A proline sits in a helix of our target, right after a glycine, offering its small nonpolar ring to anything that approaches. Nearby lie an isoleucine, a valine and a leucine, along with several serines, a pair of glutamates and an arginine. This site belongs to an AraC-type transcriptional regulator from Pseudomonadota, and our binder is a 63-residue miniprotein that meets it with two helices. Every structure and outcome here is computed, and none has been measured.

Here is the target: SNAGSQPKLTEAVSLMEANIEEPLSTDDIAYYVGVSRRQLERLFKQYLGTVPSKYYLELRLNRARQLLQQTSKSIVQIGLACGFSSGPHFSSTYRNHFNITPREERAQRAQPG

And here is the starting binder: MSRREREKLIEMYEKLLAQYERVKARRRARAAAGGSSPELAEDDEMIALIYDFLQETARLLAQ

Predicted complex (target, then binder):
Amino acid sequence: SNAGSQPKLTEAVSLMEANIEEPLSTDDIAYYVGVSRRQLERLFKQYLGTVPSKYYLELRLNRARQLLQQTSKSIVQIGLACGFSSGPHFSSTYRNHFNITPREERAQRAQPG
Amino acid sequence: MSRREREKLIEMYEKLLAQYERVKARRRARAAAGGSSPELAEDDEMIALIYDFLQETARLLAQ
């Protein structure tokens, strides 16, 4: 992707990936990679077509999906592991993104024997 | 379970309980005001969802 040609964007994405359970603020990410918040937002918009917070949320939801599919951890534990402090918010946010709830995701894994 | 994980579960439980009570109160008010069937069904879904999370969080805390 075009992100690979921008070292500061690559660093920001890597930092997000390393901090799924306790998500960093956009300001903290900008600070750690050495750019202003405005510059970080510009890089995300230009190269990824989105804002840092939306991209980060999608990373966390993708990790949650992997955990739902690959482990026996409870839905509550998965939400916490992916930085969600509200079970219902995790469930609704997950459903909005994947069109099924975490509970439905887990149930699909159990059925396809 | 770590001490930090237990603290997060306690915080989640407290927030869930507060949300549970708020949604139940909203449902009562909507029903009394002649709320539509889809509105009441939406509240019922949220109440059930919160209840499921309350039960699971409580189960984890009991370990």
């Amino acid at each position: 992707s075009n992100a690979g040609s921008q070292p500061k964007l690559t660093e920001a994405v890597s930092l997000m990936e390393a901090n799924i359970e306790e998500p960093l603020s956009t300001d903290d990410i900008a600070y750690y990679v050495g750019v202003s918040r405005r510059q970080l937002e510009r890089l995300f918009k230009q190269y990824l077509g989105t804002v840092p917070s939306k991209y980060y949320l999608e990373l966390r939801l993708n990790r949650a999906r992997q955990l739902l599919q690959q482990t026996s951890k409870s839905i509550v534990q998965i939400g916490l592991a992916c930085g969600f402090s509200s079970g219902p918010h995790f469930s609704s946010t997950y459903r909005n993104h994947f069109n099924i709830t975490p509970r439905e995701e887990r149930a699909q894994r159990a059925q396809p024997g | 379970m770590s001490r930090r994980e237990r603290e997060k579960l306690i915080e989640m439980y407290e927030k869930l309980l507060a949300q549970y009570e708020r949604v139940k109160a909203r449902r009562r008010a909507r029903a009394a005001a002649g709320g539509s069937s889809p509105e009441l069904a939406e509240d019922d879904e949220m109440i059930a969802l919160i209840y499921d999370f309350l039960q699971e969080t409580a189960r984890l805390l009991a370990q």

On the binder's first helix, Arg4 and Lys8 reach the target's glutamates, while Leu9 and Met12 rest against its Leu80. The second helix lays Phe53 against the target's Pro88 and its surroundings. We compare each mutant with the baseline, meaning the best design so far.

## Glu56 to isoleucine

With E56I, computed binding goes down sharply. In the baseline, Glu56 on the second helix hydrogen-bonds to the target's Ser74 and lies against its Val76. Isoleucine cannot make that bond, which may contribute, but the mutant has no reliable placement on the target, so we have no new contacts to read.

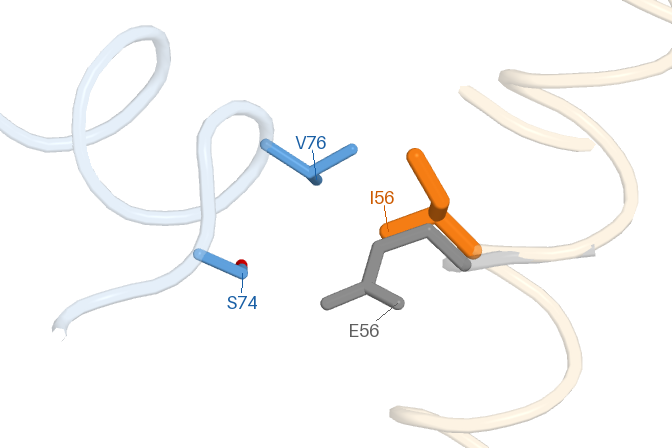
E56I beside the target's Ser74 and Val76, with the old side chain in gray, the new one in orange and target residues in blue. Each close-up shows one of several predicted models, with close polar atoms joined by dashes; the text counts only contacts that most of the models share.

## Glu56 to phenylalanine

E56F ranks far worse than the baseline. Again the group that bonds to the target's Ser74 is gone, and the binder's position becomes uncertain. In this starting design, it seems, neither a branched nor an aromatic hydrocarbon can stand in for the glutamate.

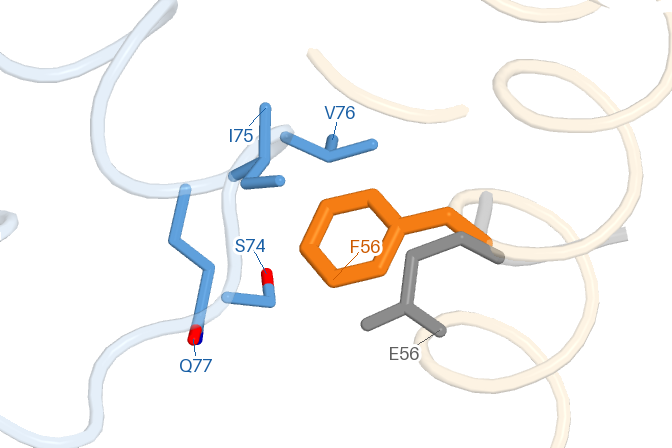
E56F, laid onto the earlier design's pose, with the target's Ser74, Ile75, Val76 and Gln77.

## Leu49 to lysine

L49K is predicted to be very harmful. Leu49, on the second helix, touches the target's Pro88, and with lysine there the complex cannot be modelled with confidence. A likely reason is that a proline ring offers nothing to compensate a charge pulled away from water.

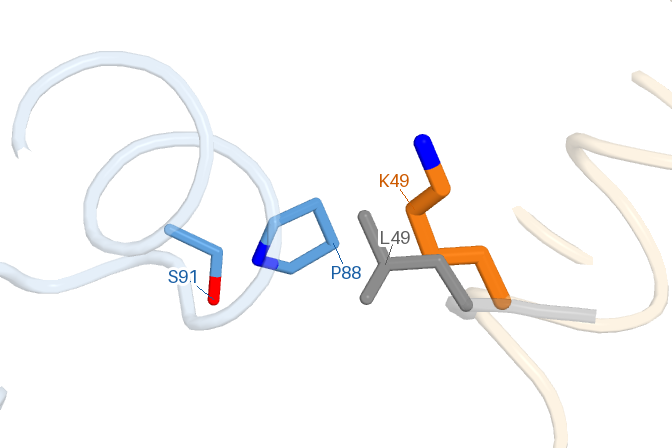
L49K with the target's Pro88 and Ser91.

## Phe53 to valine

The F53V mutant is predicted to bind far more weakly. Phe53 sits in the middle of the interface, spanning the target's Ile75, Val76, Gly87, Pro88 and Ser91. Valine is also hydrophobic, but is probably too short to cover that surface, and no dependable binding arrangement emerges.

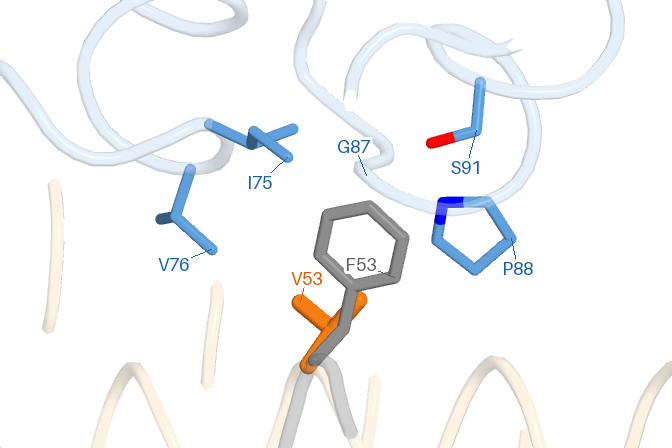
F53V among the target's Ile75, Val76, Gly87, Pro88 and Ser91.

## Arg4 to phenylalanine

R4F, near the start of the first helix, ranks worse. Arginine forms a salt bridge with the target's Glu22, whereas phenylalanine only grazes Glu21 and Glu22. We appear to have traded a useful charge pair for a ring with little to do beside an acidic patch.

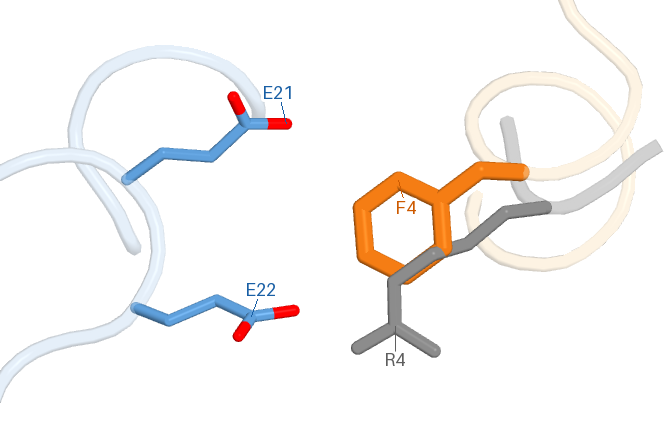
R4F next to the target's Glu21 and Glu22.

## Glu5 to glycine

For E5G, computed binding goes down a long way. Glu5 only brushes the target's Gln77, so the contacts do not explain why the mutant lacks a convincing docked position. One possibility is that glycine, with its flexible backbone, destabilizes the first helix.

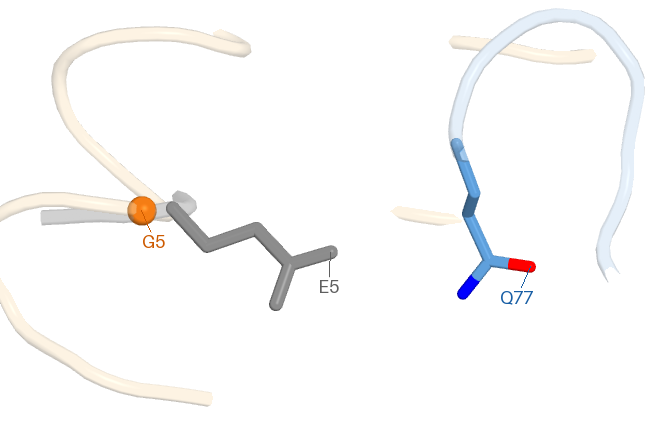
E5G with the target's Gln77.

## Glu14 to alanine

E14A is predicted to be harmless, ranking about level with the baseline. Neither side chain makes a consistent contact with the target from this spot on the first helix, and alanine suits a helix well. With no gain, the edit is not carried forward.

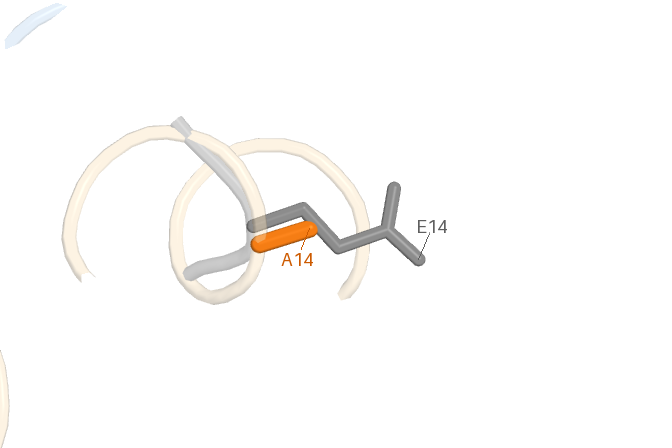
E14A, with no target residue close enough to be drawn.

## Lys8 to methionine

The K8M mutant is predicted to bind more weakly. Lys8 does two jobs, forming salt bridges with the target's Glu21 and Glu22 and leaning on its Leu80. Methionine keeps only the Leu80 contact, and the binder's Met12 also loses touch with the target's Ser86. This suggests that a long side chain is not enough here without the charge.

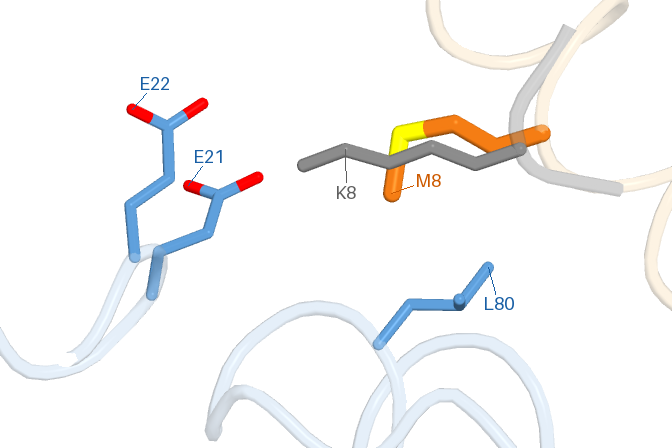
K8M with the target's Glu21, Glu22 and Leu80.

## Met12 to leucine

M12L is predicted to be harmful. From the first helix, methionine reaches across the target's Leu80 to the loop residues Ser85 and Ser86, while leucine meets only Leu80. Both are nonpolar, so the difference probably lies in methionine's longer, unbranched shape.

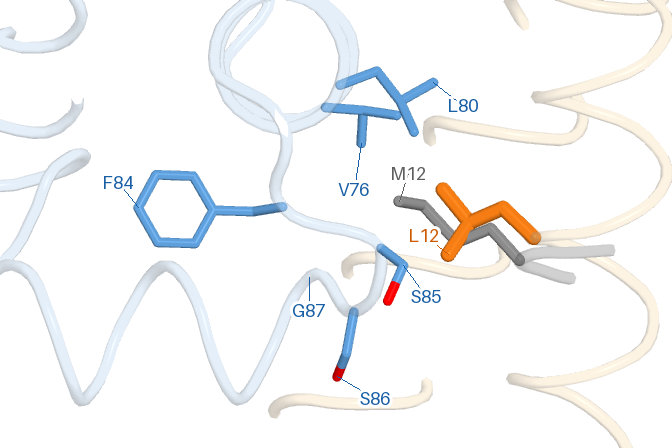
M12L with the target's Val76, Leu80 and the stretch from Phe84 to Gly87.

## Lys8 to glutamate

Computed binding goes down with K8E. The salt bridges and the contact with the target's Leu80 disappear, and the new negative charge sits close to its Glu21. The binder's Met12 again parts from the target's Ser86. Repulsion may contribute, but since neutral methionine also ranks worse, the common cause is probably the missing positive charge.

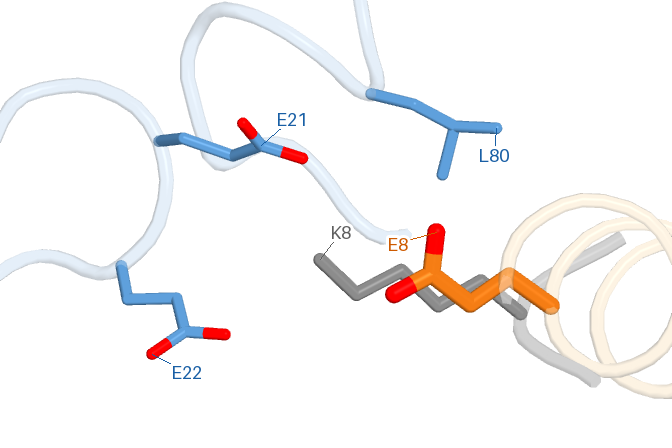
K8E with the target's Glu21, Glu22 and Leu80.

## Ile50 to asparagine

I50N, on the second helix, ranks worse. Old and new side chains alike just skim the target's Pro88, so the contacts leave this unexplained. Asparagine is polar and a poor helix former, and may support the binder's own fold less well.

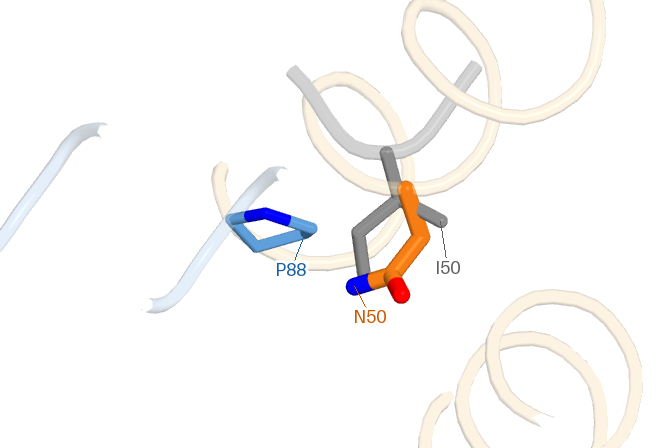
I50N near the target's Pro88.

## Asp52 to phenylalanine

With D52F, computed binding goes up sharply. Asp52, on the second helix, hardly reaches the target's Arg103, whereas phenylalanine lies against both Arg103 and Ile75. An aromatic ring suits hydrocarbon surfaces as well as the flat end of an arginine, which plausibly explains the gain.

Notice that the binder's Glu56 loses its contacts with the target's Ser74 and Val76, hydrogen bond included. That bond is apparently dispensable in this setting. We carry D52F forward as the new baseline.

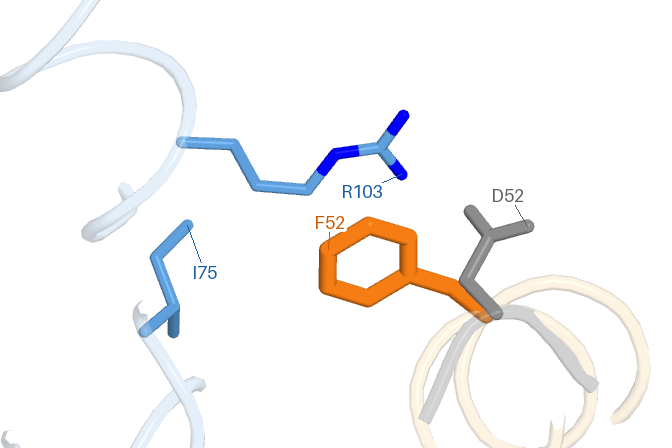
D52F with the target's Ile75 and Arg103.

## Met12 to histidine

M12H, added to the D52F baseline, is predicted to be harmful. Histidine gains a hydrogen bond to the backbone of the target's Gly87 but gives up methionine's contacts with Leu80 and Ser85. A hydrogen bond that this baseline makes from the binder's Glu5 to the target's Gln77 is lost too. As with leucine, the replacement seems unable to match methionine's flexible fit.

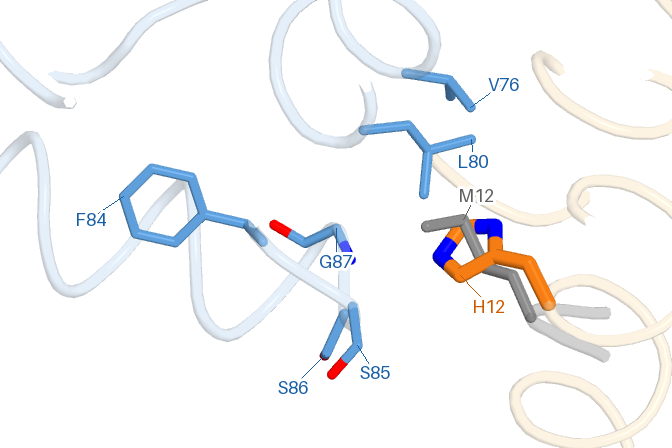
M12H with the target's Val76, Leu80 and the stretch from Phe84 to Gly87.

## Leu9 to phenylalanine

The L9F mutant ranks far worse. Leu9, on the first helix, rests on the target's Leu80, and phenylalanine keeps that contact while adding Val76. Meanwhile, the binder's Glu5 loses its bond to the target's Gln77. The larger ring may shift the helix, although the contacts alone hardly account for so large a drop.

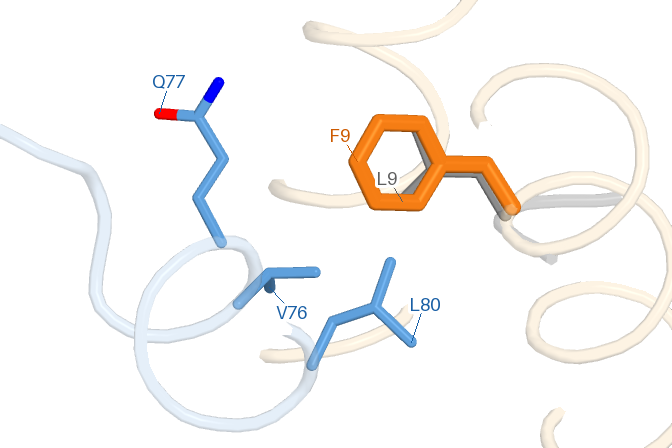
L9F with the target's Val76, Gln77 and Leu80.

## Phe53 to tyrosine

The F53Y mutant is predicted to bind more tightly. The ring still covers the target's Ile75, Val76, Gly87 and Pro88, and the residue now hydrogen-bonds to Ser91 and to the backbone of Gly87. Taken with the valine result, this suggests that the site needs a ring's reach and has polar partners for an added hydroxyl. F53Y joins D52F in the baseline.

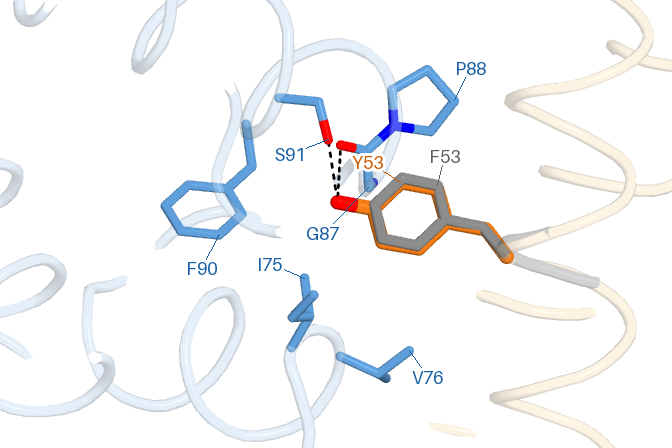
F53Y among the target's Ile75, Val76, Gly87, Pro88, Phe90 and Ser91.

## Ala48 to glutamate

A48E leaves computed binding essentially unchanged. Ala48, on the second helix, has no lasting contact with the target, while glutamate forms a salt bridge with its Arg103. Perhaps the attraction only repays the cost of shedding water and ordering two flexible side chains. The baseline keeps its alanine.

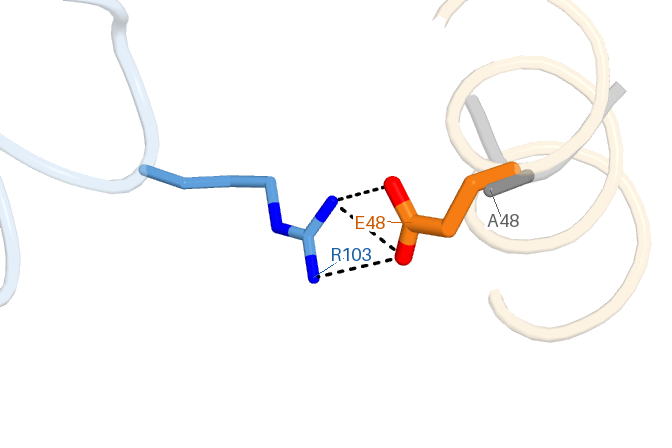
A48E with the target's Arg103.

## What this target wants

The best design overall is D52F/F53Y, which ranks far better than the start and has a confidently predicted interface.

Its sequence is: MSRREREKLIEMYEKLLAQYERVKARRRARAAAGGSSPELAEDDEMIALIYFYLQETARLLAQ

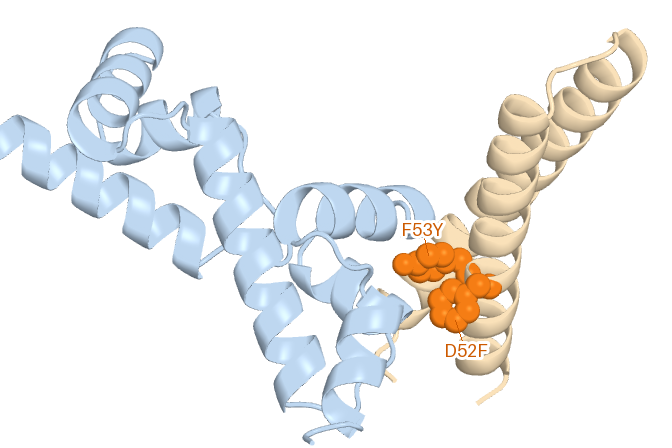
The whole final complex, with the target in pale blue, the binder in pale orange and the D52F/F53Y side chains as orange spheres.

The predictions favor neighboring aromatic residues on the binder's second helix. Phe52 covers the target's Ile75 and Arg103, while Tyr53 spans the central patch and bonds to its Gly87 and Ser91. Around them, the preference is for nonpolar side chains of a particular shape: Leu49 against the target's Pro88, and Leu9 and a flexible Met12 against its Leu80. The binder's Leu16 and Leu60 also make contact, though no mutant tests them. Toward the target's Glu21 and Glu22, the predictions favor positive charges at binder positions 4 and 8.

They argue against removing those charges, putting lysine at 49, shrinking the ring at 53 or introducing one at 9. They also disfavor glycine at 5, asparagine at 50 and, at least in the starting design, hydrophobic replacements for Glu56. An extra hydrogen bond or salt bridge does not by itself raise computed binding: here, the polar addition that helps is the one that keeps a well-seated ring in place.